# A minibinder against a glycoside hydrolase

The binder covers a surface of a glycoside hydrolase from Gammaproteobacteria that is built mostly from loops, with a little strand and helix. Every structure and every effect on binding described here is computed rather than measured.

Target sequence: MNLRSINVLLFFILILQGCSSYSTRPSTASINIQPQSPVAHALLDQHKNWQGTPYQWGGESRQGVDCSAFTQLTYQTVFGYQLPRTTIAQVDSGVAIKQHQLTPGDLVFFKLGGNKQRHVGVYVEQGVFLHASTSKGVTLSRLDNPYWKQHYWKAVRPEK

Starting binder, 64 residues: MDEYEKMMERYFEDLSSDEFELAQEFIIRALGGKRDLEAFLDAMKRFREKKKKNKKFSIEDFFQ

Structure prediction before any mutation:
């Protein structure tokens, strides 16, 4: 009885199937939320208008924008309010907000690992924030994403 | 990572976090929204010279 040959064949098939489950490129999961507030709606419109704009340190335009320039532009568009130009100045632009008390428009700050870099985005709703990502440009990201969760610093609410 | 950010991190690796943030603000102001490599390198060198002359290191004192 050569049942051993069948078991070896089934084992190789399982290995091949397992390899396909490990072959994942990081894909940005499509973030599609239904806004429950006018501010969240305006922030999603801001995303549509700016998505794909590349990140450029010191950039302030459609050709390239950095994180604090983008939050500044966004606040001007959505609120008619002038934020300071730099991330560290924006940290001091409002009252501290606990993460579970976030509302649309709150600024969320991160300390990026391995260096002195600060990062900022604008909270939308449902754990989603809008920012100019250093790797992806203007995009939506989730606060519960392991990378953003690990680097979360604090949140503030400007008096807009 | 942005090339200018890489250059700043390498050039200013000796700075504290507060000093690095001040350097970034200085260079952003010096560039005035332009992305020009020679102006960027010059601004980094000028920040070092200004830091040498100003022993107190706060944002308010530095930009007087």

Each mutant carries one change to the best design so far, called the incumbent. The first incumbent is the starting binder, which cannot be placed on the target with confidence.

## The binder's first two helices and the loop between them

What does Glu9→Met do in the binder's first helix?

Result: It is predicted to diminish binding. A charged side chain becomes a flexible, nonpolar one, but neither design has a reliable placement, so contacts cannot explain the loss.

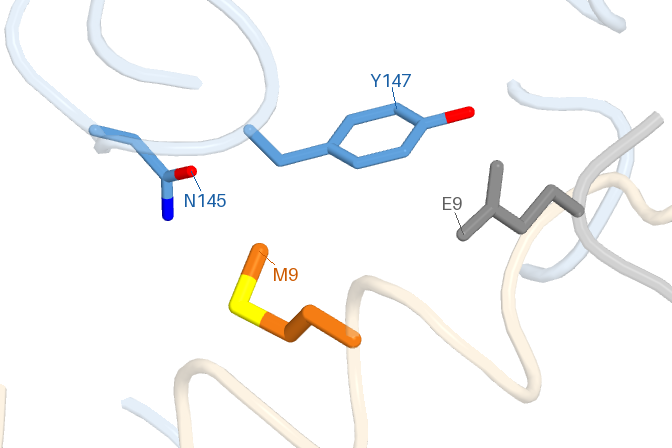
Binder Glu9→Met near target Asn145 and Tyr147, with the old side chain overlaid in gray, the new one in orange and target residues in blue. Throughout, dashed lines are the polar contacts of just the one model drawn; the text counts only contacts that most of the models share.

How does Ala30→Lys, in the second helix, fare?

Result: This mutant is also predicted to diminish binding. A methyl group gives way to a long, positive side chain, and the binder's position stays uncertain.

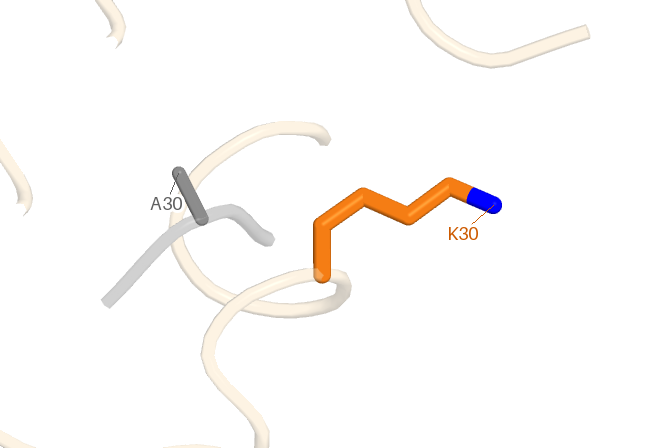
Binder Ala30→Lys in overlay, with no target residue close enough to draw.

What follows from Leu15→Ile in the connecting loop?

Result: Diminished binding is predicted. The side chain keeps its size but branches closer to the backbone, and no dependable interface emerges.

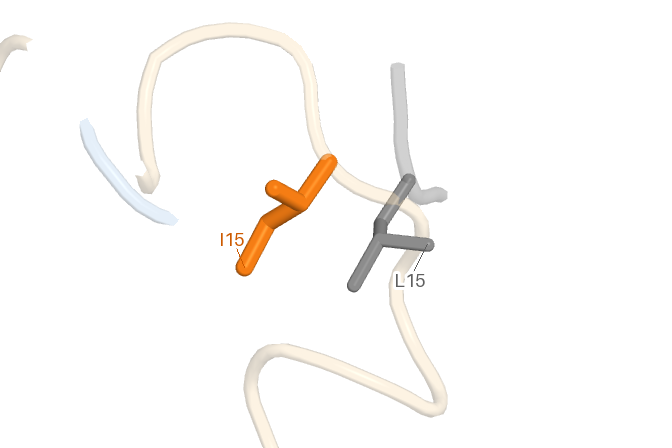
Binder Leu15→Ile in overlay, with no target residue in range.

Does Glu5→His, in the first helix, make a difference?

Result: The change is predicted to diminish binding. An acid becomes a small, polar ring, whose partners on the target cannot be identified with confidence.

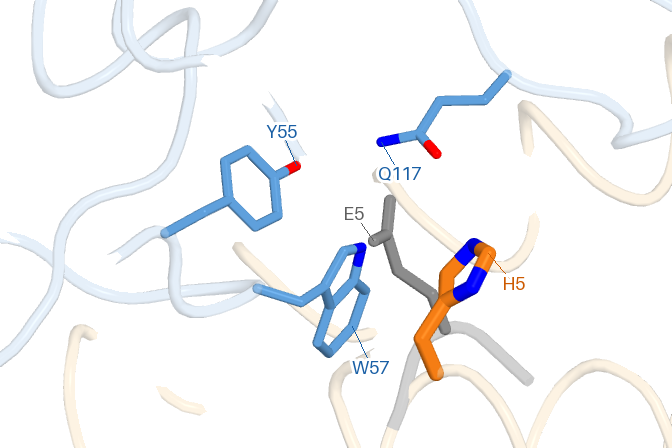
Binder Glu5→His with target Tyr55, Trp57 and Gln117.

What is the effect of Ile27→Leu in the second helix?

Result: Predicted binding diminishes. Leucine generally suits helices well, but the binder still finds no settled position.

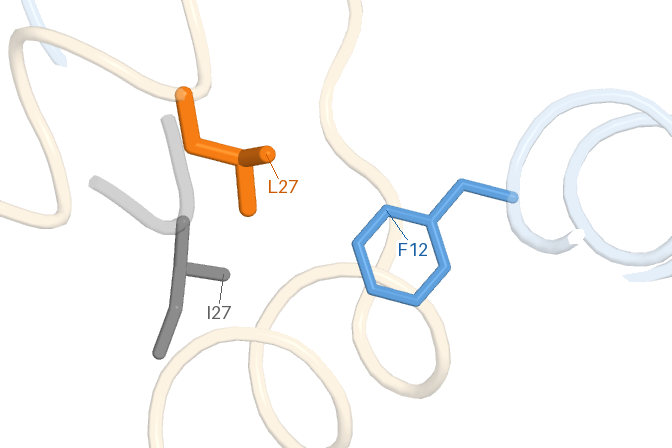
Binder Ile27→Leu in overlay, with target Phe12.

How does the first helix respond to Glu5→Pro?

Result: Proline is predicted to diminish binding. It restricts the backbone and lacks an amide hydrogen, so it may disturb the helix, though there are no trustworthy contacts to consult.

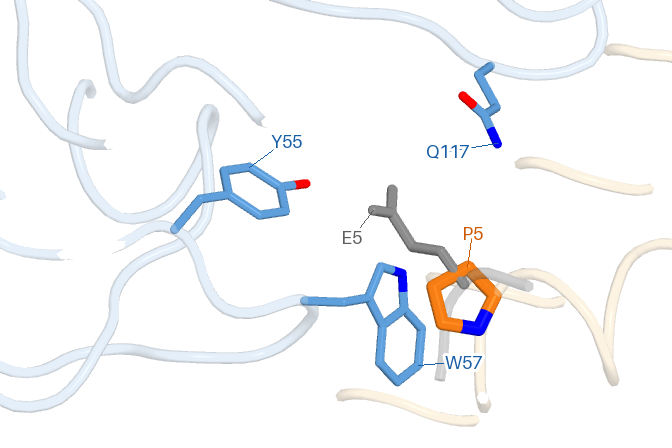
Binder Glu5→Pro with target Tyr55, Trp57 and Gln117.

What happens with Glu25→Leu in the second helix?

Result: The prediction is for diminished binding. Trading a charge for a hydrophobic side chain leaves the docking unresolved.

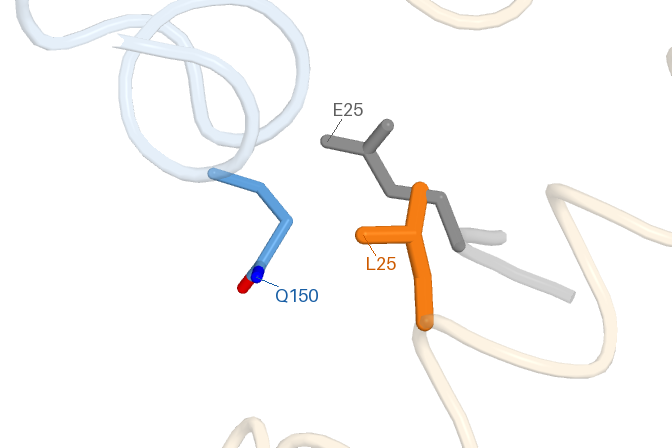
Binder Glu25→Leu in overlay, with target Gln150.

Where does Phe20→Asp, in the same helix, lead?

Result: Binding is predicted to diminish, so the starting binder remains the incumbent. A large nonpolar ring becomes a short acid, with no clear interface before or after.

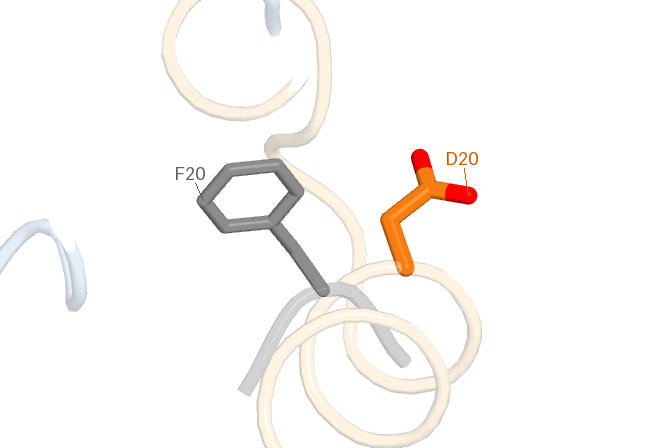
Binder Phe20→Asp in overlay, with no target residue near enough to show.

What does Glu21→Asp do, one position along?

Result: It is predicted to boost binding greatly, and this mutant becomes the incumbent. The previously unplaced binder now docks with confidence, its Asp21 resting against the target's Ile88 and forming a salt bridge with the target's Arg118. Both acids carry the same charge, so the benefit may come from aspartate's shorter reach fitting this spot better.

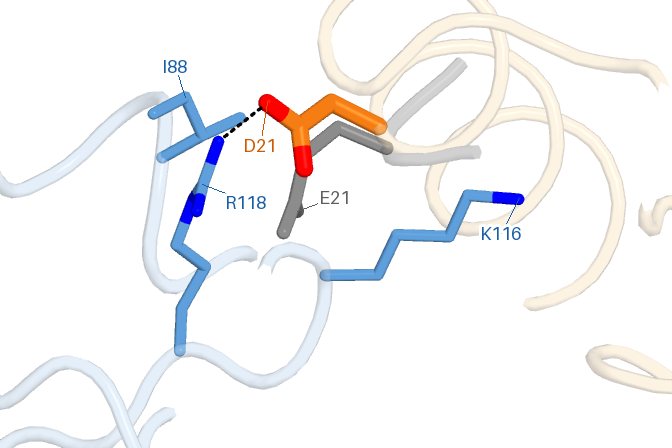
Binder Glu21→Asp with target Ile88, Lys116 and Arg118.

## The two ends of the binder

How does Ile59→Leu, in the fourth helix, compare with the incumbent?

Result: It is predicted to leave binding about the same and is not kept. Neither side chain makes lasting contact with the target, which probably explains the indifference.

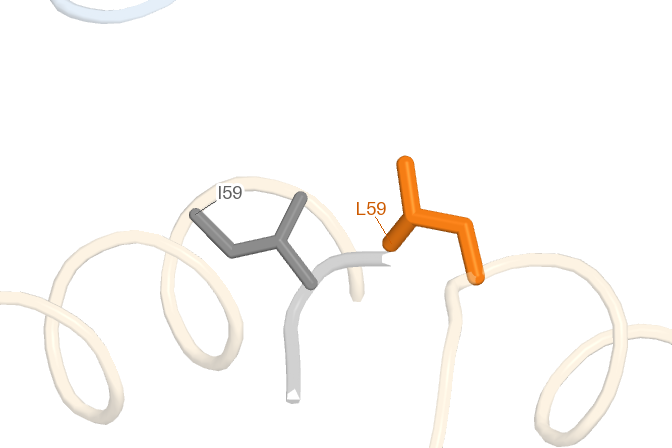
Binder Ile59→Leu in overlay, with no target residue in range.

What comes of Asp2→Thr in the binder's opening loop?

Result: This change is predicted to diminish binding sharply. Asp2 lies against the target's Trp57 and hydrogen-bonds to its backbone, whereas the mutant can no longer be placed reliably. A neutral, branched threonine presumably cannot reproduce the hold of aspartate, a good hydrogen-bond acceptor.

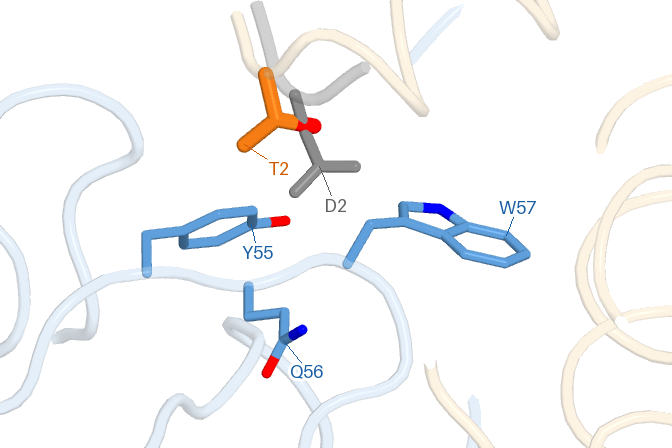
Binder Asp2→Thr with target Tyr55, Gln56 and Trp57.

## Around the target's Lys116

Does Ser16→Gln, in the loop before the second helix, matter?

Result: Greatly diminished binding is predicted. Ser16 only grazes the target's Lys116, yet with glutamine the binder's placement becomes uncertain. So light a contact does not explain the loss; perhaps the loop needs a small residue to keep its shape.

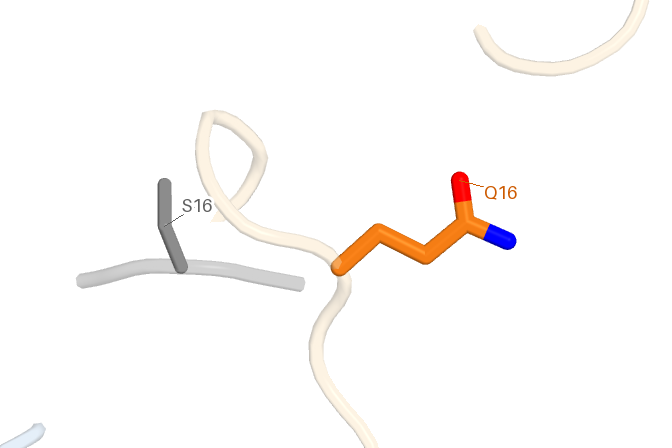
Binder Ser16→Gln laid onto the earlier design's pose, with no target residue close enough to draw.

How does Phe20→Trp fare in the second helix?

Result: Tryptophan is predicted to diminish binding severely. Both rings sit against the target's Lys116, so the contacts offer no clear reason. Since aspartate also fares worse here, in the starting binder, the position may prefer phenylalanine's particular size and nonpolar character.

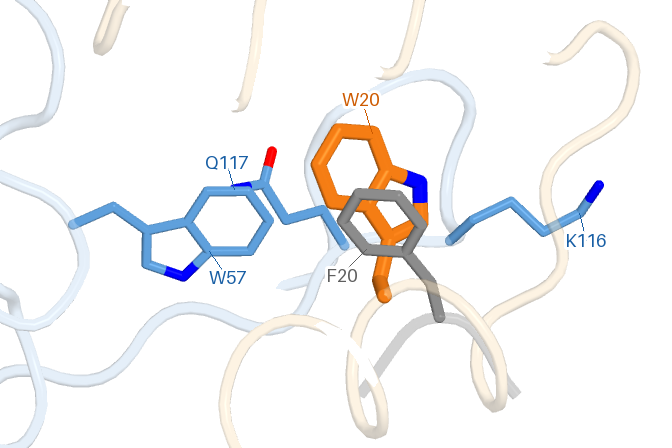
Binder Phe20→Trp in overlay, with target Trp57, Lys116 and Gln117.

## The target's Trp57 and the stretch from Asn115 to Arg118

What is the effect of Glu5→Tyr in the first helix?

Result: A boost in binding is predicted, and Tyr5 joins Asp21 in the incumbent. Glu5 touches the target's Trp57, while tyrosine lies against both Trp57 and Gln117. Its broad ring plausibly bridges these two parts of the target, outweighing a lost hydrogen bond from binder Glu9 to target Gln117. The smaller histidine and proline may lack that reach, although those mutants also lack Asp21, which clouds the comparison.

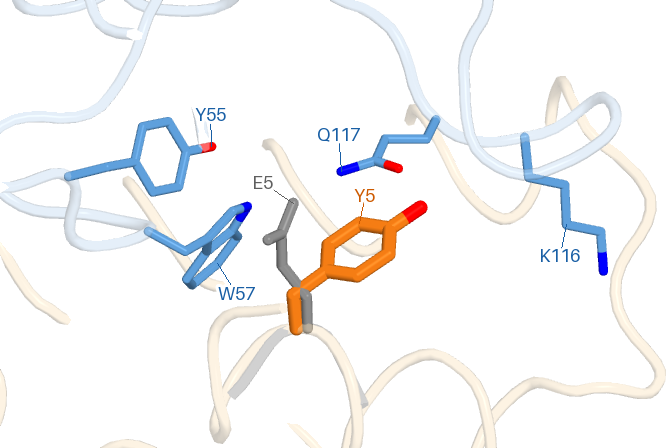
Binder Glu5→Tyr with target Tyr55, Trp57, Lys116 and Gln117.

What follows from Ser17→Gln at the start of the second helix?

Result: It is predicted to boost binding and is carried forward. Serine hydrogen-bonds to the backbone of the target's Asn115. Glutamine instead bonds to the backbone of target Lys116 and to Arg118, and nestles against both residues. Elsewhere, binder Tyr5 gains a hydrogen bond to the backbone of target Gln117, while binder Asp21 loses its salt bridge to Arg118. The longer side chain, with an amide that can both donate and accept hydrogen bonds, seems to make the trade worthwhile.

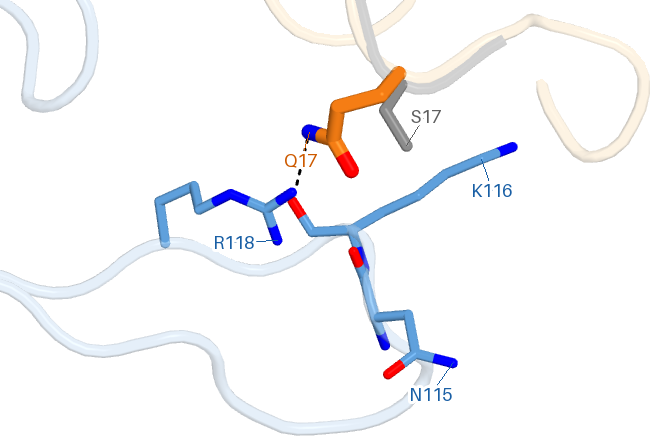
Binder Ser17→Gln with target Asn115, Lys116 and Arg118.

With Gln17 in place, what does the reversal Tyr5→Glu do?

Result: Binding is predicted to diminish greatly, so Tyr5 stays. Glutamate still touches target Trp57 and Gln117, and adds packing and a hydrogen bond with target Tyr55, while binder Phe20 gains contact with Gln117. However, the hydrogen bond to the Gln117 backbone disappears. That bond and the aromatic surface appear to be worth more than the added contacts.

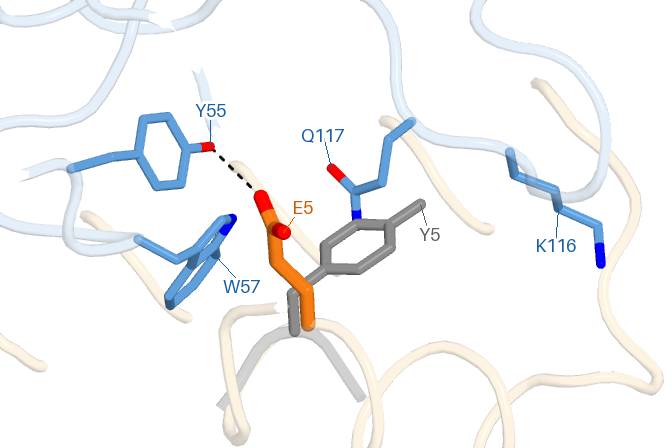
Binder Tyr5→Glu with target Tyr55, Trp57, Lys116 and Gln117.

How does Ile28→Leu, in the second helix, compare?

Result: Predicted binding is essentially unchanged, and the incumbent keeps Ile28. Both side chains press against the target's Trp57 and Arg85, suggesting that either branching pattern supplies the nonpolar surface needed.

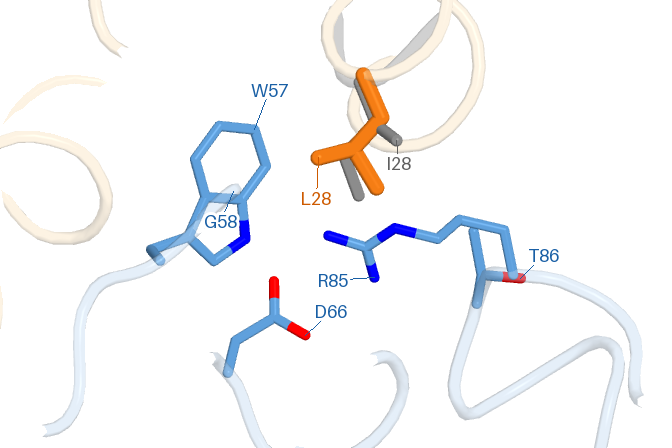
Binder Ile28→Leu with target Trp57, Gly58, Asp66, Arg85 and Thr86.

## The interface as a whole

The best design combines Glu21→Asp, Glu5→Tyr and Ser17→Gln. It has a confidently modelled interface and is predicted to bind far better than the starting binder.

Final sequence: MDEYYKMMERYFEDLSQDEFDLAQEFIIRALGGKRDLEAFLDAMKRFREKKKKNKKFSIEDFFQ

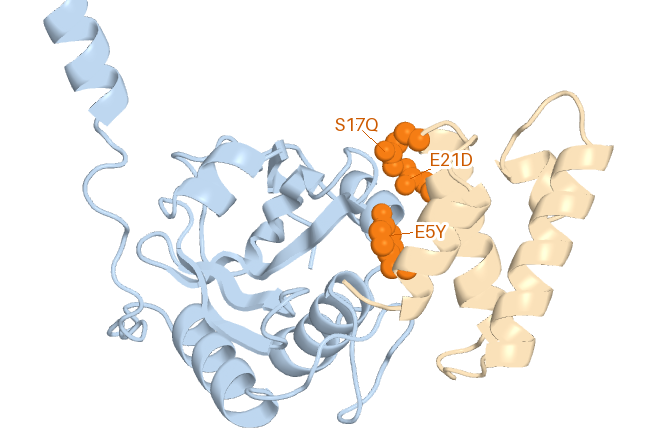
The final complex, with the target in pale blue, the binder in pale orange and binder Tyr5, Gln17 and Asp21 as orange spheres.

The predictions favor a binder that surrounds the target's Trp57. Binder Tyr5, Met8, Ile27, Ile28 and Phe40 supply aromatic and nonpolar packing, Gln24 hydrogen-bonds to it, and Asp2 and Arg35 bond to its backbone. Among the side chains tried, the preferences are aspartate at position 2, tyrosine at 5, and either isoleucine or leucine at 28.

They also favor a hold on the target's Lys116, Gln117 and Arg118, with hydrogen bonds from Tyr5, from the Leu15 backbone and from a long amide side chain at 17. Phenylalanine suits position 20, against target Lys116, and the shorter acid suits position 21, against target Ile88, even without its salt bridge.

The changes to avoid most, by these predictions, are threonine at binder position 2, glutamine at 16, tryptophan at 20 and a return to glutamate at 5.